# Editing a minibinder against the toxin RelE

The target is the addiction module toxin RelE from Bifidobacterium.

Target sequence: MPSEVQPLRRVVTISAFDKDAKALKKKHVDLKRMIPAITAIMNRDKNLLNGKYRDHALTGDWKGYRELHVDGDWLLVYRIEGDTLTLVLTRTGSHDDLFTSRADRKTIRSYSTASRTSLGL

Starting binder: MKKYYFLVVAFKDDKFIYLAVIPVKSKEELRKKVKEAAKKYGEDEKEQLEMAEEQFEEEEKSQ

Every structure and binding outcome described here is a computational prediction, not a measurement.

## The binder's strands and second helix

What does F6I+E59M, in the first strand and second helix, do to the starting design?

Prediction: The mutant is expected to be a much stronger binder and becomes the running best. Binder Glu59 sat against target Asn43, close to the like charge of Asp45. Methionine removes that charge and rests on target Thr39, Asn43 and Leu48, while binder Ile6 gives up the phenylalanine's contact with Thr39. Less repulsion plausibly helps, though neither edit is tested alone.

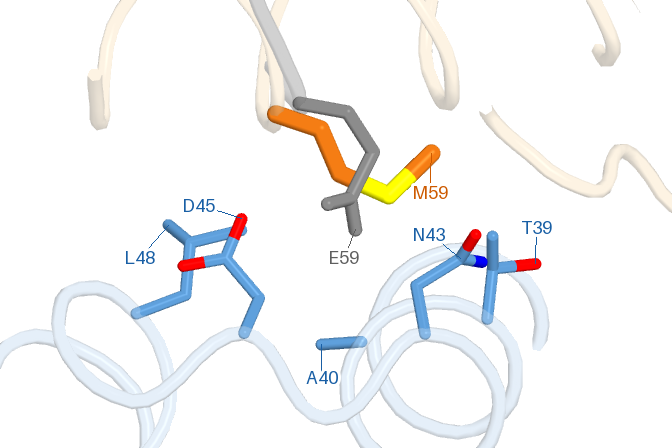
E59M, with the old side chain in gray, the new in orange, and target Thr39, Asn43, Asp45 and Leu48 in blue. Throughout, dashed lines are the polar contacts of just the one model drawn; only those that persist from model to model count as bonds in the text.

With both edits carried forward, how does F16L in the second strand fare?

Prediction: The modelled interaction gets much weaker. Binder Phe16 lay against target Ile38, whereas leucine only grazes Ile35 and Ile38. Binder Leu7 also loses target Ile35. In this design, the smaller side chain seems to cover the hydrophobic surface less well.

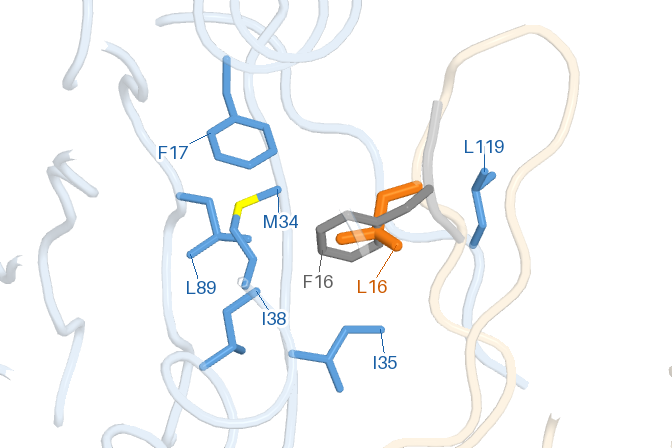
F16L among target Phe17, Met34, Ile35, Ile38 and Leu89.

What happens with M59L, back in the second helix?

Prediction: The modelled interaction gets stronger, and Leu59 joins the running best. Leucine keeps target Thr39 and Asn43 and trades Leu48 for Asp45. Elsewhere, binder Met51 takes over from Leu7 against target Ile35, and binder Asp14 loses a salt bridge to target Lys25. Leucine is less flexible than methionine and may settle here more readily.

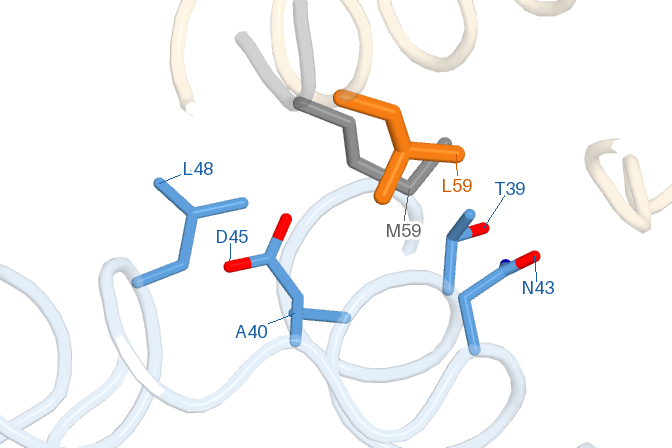
M59L beside target Thr39, Asn43, Asp45 and Leu48.

How does L59I, which swaps leucine for its isomer, compare?

Prediction: A weaker binder is expected, so leucine stays. Of target Thr39, Asn43 and Asp45, isoleucine retains only Thr39, although the salt bridge from binder Asp14 to target Lys25 returns. The isomers are similarly hydrophobic, so shape probably matters: isoleucine branches closer to the backbone.

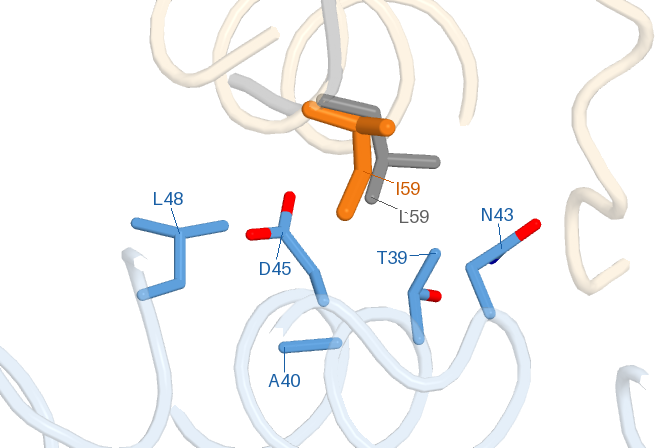
L59I with target Thr39, Asn43, Asp45 and Leu48.

## Around the target's N-terminal segment

What follows from Y5L+M51Y, in the first strand and second helix?

Prediction: This mutant is expected to be a weaker binder. Binder Tyr5 lay against target Pro7 and Arg9 and hydrogen-bonded to the arginine. Leucine touches target Pro7 and Asn43 but loses Arg9. Binder Tyr51 meets target Lys32 and Ile35 as methionine did, while binder Leu7 leaves target Met42. Losing the arginine may matter, but either edit could be responsible.

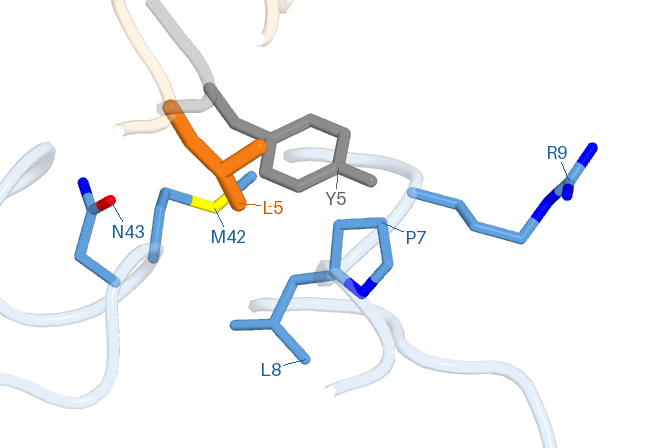
Y5L near target Pro7, Arg9, Met42 and Asn43.

And what does Y5S do by itself?

Prediction: The modelled interaction gets weaker. Serine keeps the backbone hydrogen bond to target Asn43 and bonds to the backbone of target Leu8, but the tyrosine's contacts with Pro7 and Arg9 disappear. Binder Met51 also loses target Ile35. A new hydrogen bond apparently cannot replace a ring that offers both a broad surface and a hydroxyl.

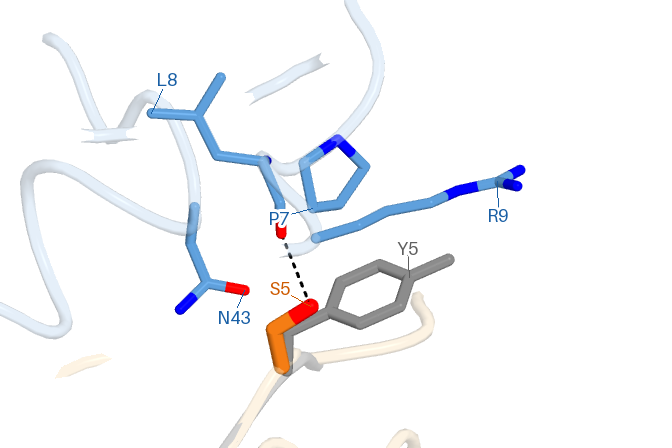
Y5S alongside target Pro7, Leu8, Arg9 and Asn43.

What is the effect of V21D, which puts a charge on the second strand?

Prediction: The result is expected to be a weaker binder. Binder Val21 nestled against target Arg9 and Met42. Aspartate forms a salt bridge with Arg9 but leaves Met42, and binder Tyr5 loses its hydrogen bond to that arginine. Nonpolar packing seems worth more here than the charge pair, even with binder Asp14 bridging to target Lys25 again.

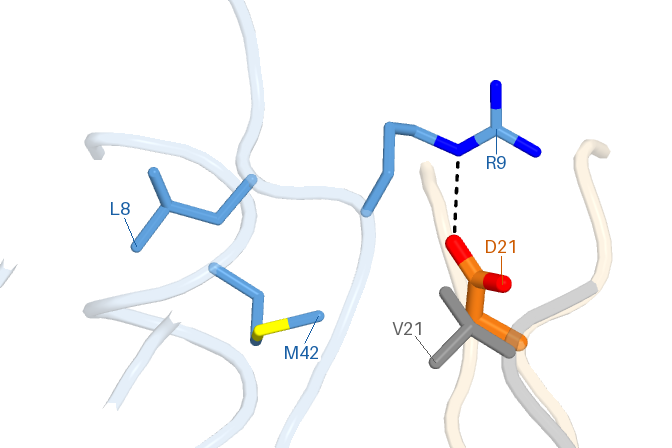
V21D next to target Leu8, Arg9 and Met42.

## The target's helical face and its surroundings

How does the running best respond to D14H+Q55E, in the loop between the strands and in the second helix?

Prediction: The modelled interaction becomes much weaker. The edited residues' contacts do not explain this, since binder His14 still touches target Lys22, and binder Glu55 keeps target Ile35 and the hydrogen bond to Thr39. Elsewhere, binder Tyr18 loses target Val11. A charge beside the hydrophobic Ile35 could be costly, but the two edits cannot be separated.

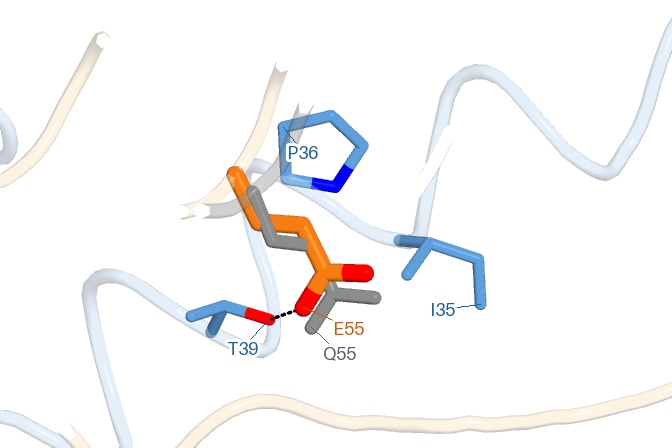
Q55E with target Ile35, Pro36 and Thr39.

What about M51R+S62H, both in the second helix?

Prediction: A much weaker binder is expected. Binder Arg51 keeps the methionine's contacts with target Lys32 and Ile35 but brings a positive charge close to the lysine. Binder His62 still touches target Leu48, yet loses the serine's hydrogen bonds to target Asp45 and Asn47. Repulsion, lost bonds or both may account for the drop.

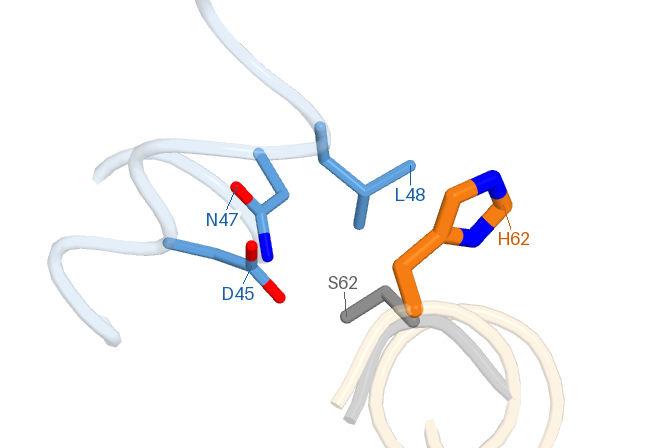
S62H near target Asp45, Asn47 and Leu48.

What comes of I6T+I17M, one edit in each strand?

Prediction: The modelled interaction gets far weaker. Before and after, binder positions 6 and 17 only brush target Thr39 and Leu119, respectively. The losses lie elsewhere: binder Leu7, Glu54 and Gln55 part from target Met42, Pro36 and Ile35, in that order. The isoleucines may support the binder's own fold or its seating, though which edit matters is unclear.

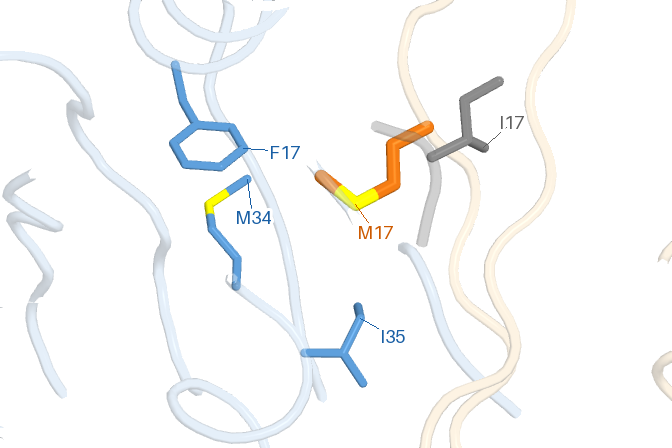
I17M, with the old binder laid onto the new pose, beside target Phe17, Met34 and Ile35.

How does I17Y fare as a single edit?

Prediction: The modelled interaction is essentially unchanged, and binder Ile17 stays. Tyrosine makes fuller contact with target Leu119, which isoleucine only skimmed, and binder Asp14 regains its salt bridge to target Lys25. Added contacts need not bring a predicted benefit.

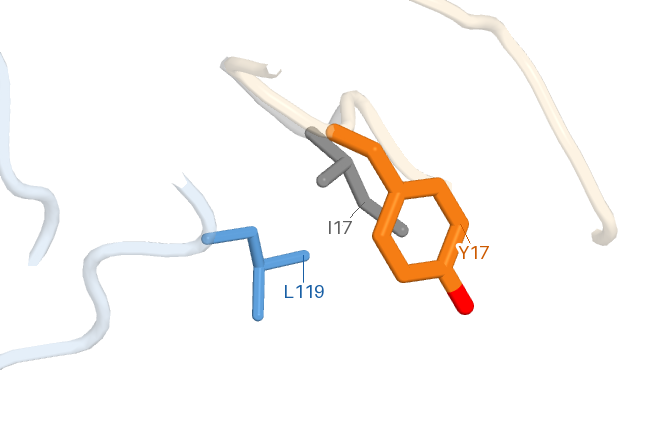
I17Y and target Leu119.

What does L59K, a positive charge in the second helix, bring?

Prediction: This is expected to be a much weaker binder. Lysine might have paired with target Asp45, but it hardly reaches that residue or Leu48, and it abandons the leucine's packing against target Thr39 and Asn43. Neighbouring binder Glu58 also loses target Leu48 and Tyr53. Despite its polar surroundings, position 59 appears to suit a nonpolar side chain.

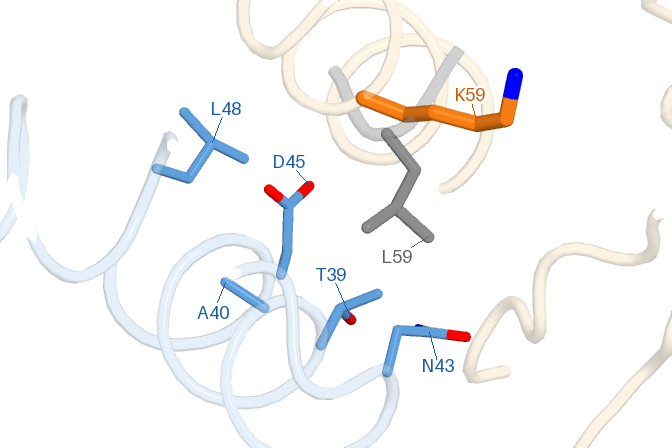
L59K among target Thr39, Asn43, Asp45 and Leu48.

One helical turn earlier, what happens with Q55H?

Prediction: The modelled interaction gets much weaker. Binder Gln55 touched target Ile35 and Thr39 and hydrogen-bonded to the threonine. Histidine lies against Ile35 and Pro36 instead, without that bond. Among other shifts, binder Glu58 loses its hydrogen bond to target Tyr53. The rigid ring probably cannot reproduce the reach of glutamine's amide.

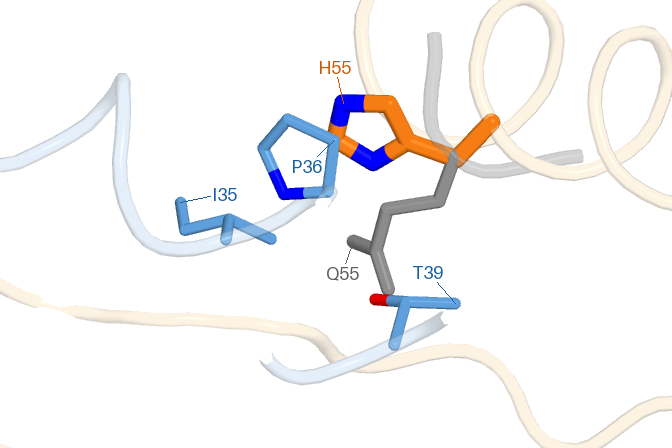
Q55H beside target Ile35, Pro36 and Thr39.

## The binder's aromatic positions

What is the outcome of F11A in the first strand?

Prediction: The mutant is expected to be a weaker binder. Binder Phe11 leaned on target Lys25 and Leu31, while alanine makes no lasting contact. Binder Met51 and Glu54 also lose target Ile35 and Pro36, although binder Leu7 picks up Ile35. A methyl group is probably too short to cover what the ring did.

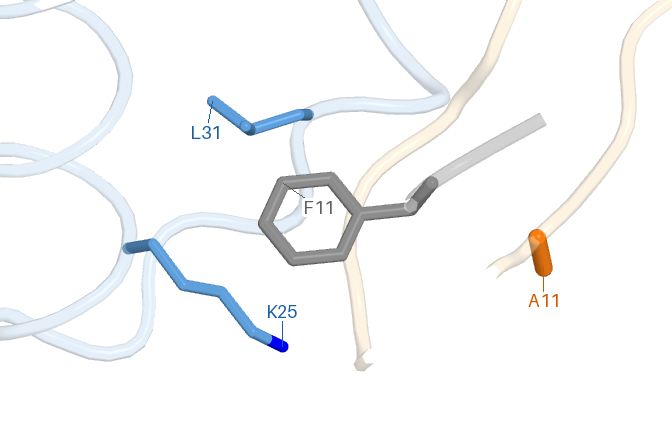
F11A with target Lys25 and Leu31.

What does Y18P do in the second strand?

Prediction: A stronger binder is expected, and Pro18 enters the running best. Proline keeps the tyrosine's contacts with target Val11 and Thr13 and releases Ile38 and Leu89. Binder Phe16 now reaches target Leu89, binder Leu7 meets target Val11, and binder Asp14 touches target Lys25. Proline often disrupts strands, but here its compact ring may let nearby side chains settle closer.

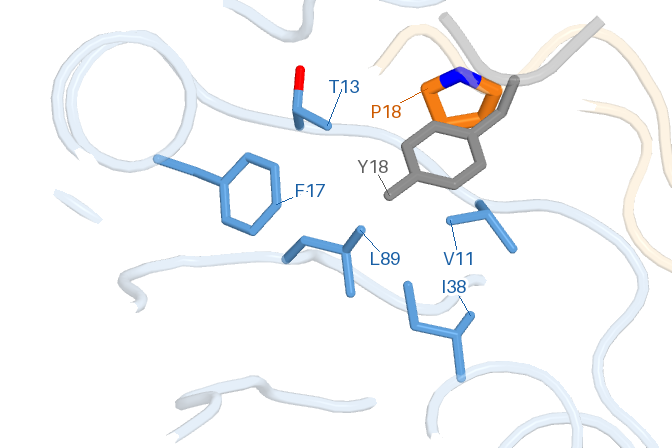
Y18P near target Val11, Thr13, Ile38 and Leu89.

With binder Pro18 carried forward, how does Y41V in the first helix compare?

Prediction: The modelled interaction stays about the same, so the edit is not kept. Valine sits against target Leu121, which tyrosine only grazed, and binder Ala20 joins it there. This contact at the end of the target chain seems to contribute little.

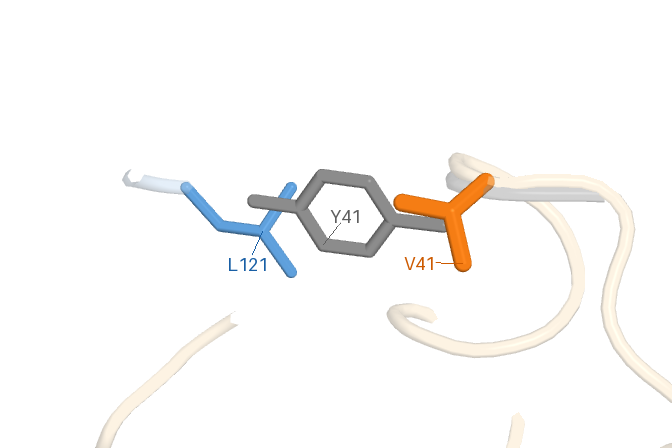
Y41V next to target Leu121.

What does F16L do in this newer running best?

Prediction: This time the mutant is expected to bind about as well, and binder Phe16 is retained. The ring contacted target Phe17, Met34, Ile35, Ile38 and Leu89, whereas leucine makes only glancing contacts. However, binder Lys15 gains target Asp18, and binder Pro18 forms a backbone-to-backbone hydrogen bond with target Leu119. These gains may compensate. The same edit was very costly earlier, so its effect depends on the surrounding sequence.

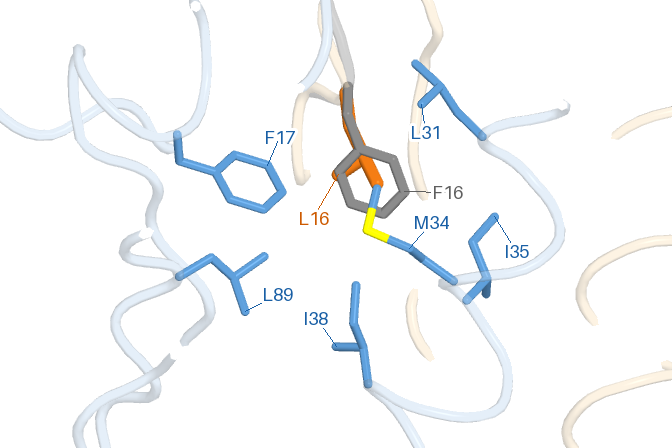
F16L surrounded by target Phe17, Met34, Ile35, Ile38 and Leu89.

## The rim of the interface

What follows from E54D+E58Q in the second helix?

Prediction: The modelled interaction holds roughly steady, and neither edit is adopted. The shorter binder Asp54 loses target Pro36. Binder Gln58 gives up the salt bridge to target Lys52, but keeps Leu48 and the hydrogen bond to Tyr53, and now touches Pro36 and bonds to its backbone. Gains and losses may cancel.

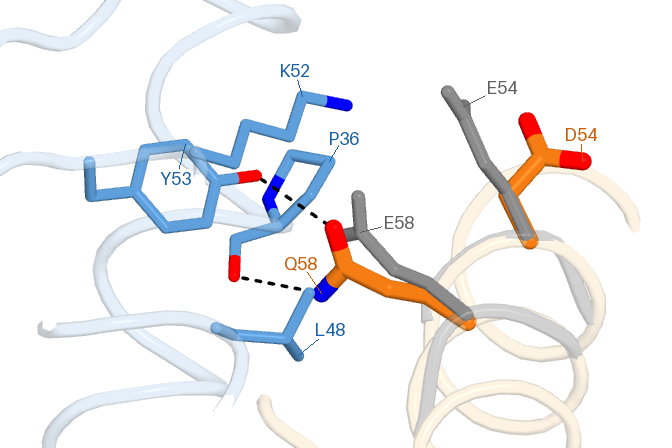
E54D+E58Q with target Pro36, Leu48, Lys52 and Tyr53.

How does Y4L+L19Q, spanning both strands, fare?

Prediction: A binder of similar strength is expected, leaving the running best in place. Binder position 4 only brushes target Asn43 either way, and position 19 has no consistent target partner. Binder Phe16 exchanges target Leu89 for Leu31. Both edited side chains appear marginal to the interface.

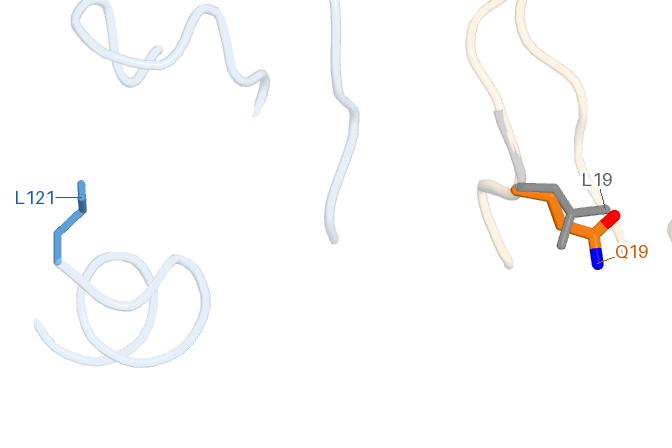
L19Q shown with target Leu121.

## The whole interface

The best design overall carries F6I+Y18P+E59L and is expected to be a much stronger binder than the starting design.

Its sequence: MKKYYILVVAFKDDKFIPLAVIPVKSKEELRKKVKEAAKKYGEDEKEQLEMAEEQFEELEKSQ

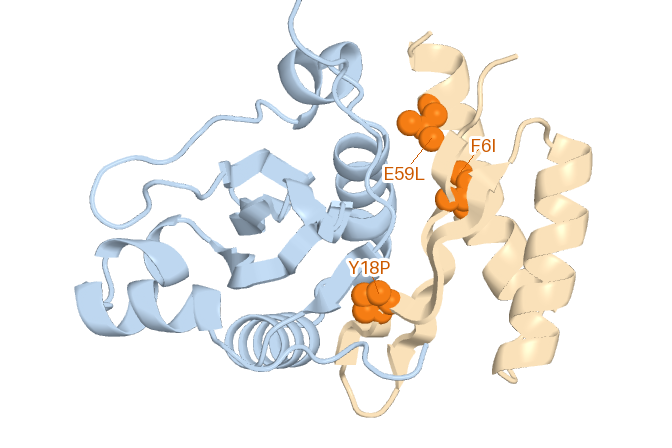
The final complex, with the target in pale blue, the binder in pale orange, and the side chains changed by F6I+Y18P+E59L as orange spheres.

On the binder's second helix, the predictions favor leucine at 59, against target Thr39 and Asn43, over methionine, isoleucine and especially lysine. They favor glutamine at 55, hydrogen-bonded to target Thr39. Binder Met51 beside target Lys32 and Ile35, Ser62 beside target Asp45, and Ile6 are supported only by paired edits.

On the binder's strands, they favor tyrosine at 5 for target Pro7 and Arg9, phenylalanine at 11 for target Leu31, compact proline at 18 for target Val11 and Thr13, and nonpolar valine at 21 for target Met42. Phenylalanine is the safer choice at 16, facing the hydrophobic patch around target Ile38, since leucine is tolerated in only one of the two settings tried.

The predictions give little reward for extra contact with target Leu119 or Leu121. They argue against small side chains at binder positions 5 and 11, histidine at 55, aspartate at 21 and lysine at 59. More tentatively, they favor keeping like charges away from target Asp45 and Lys32.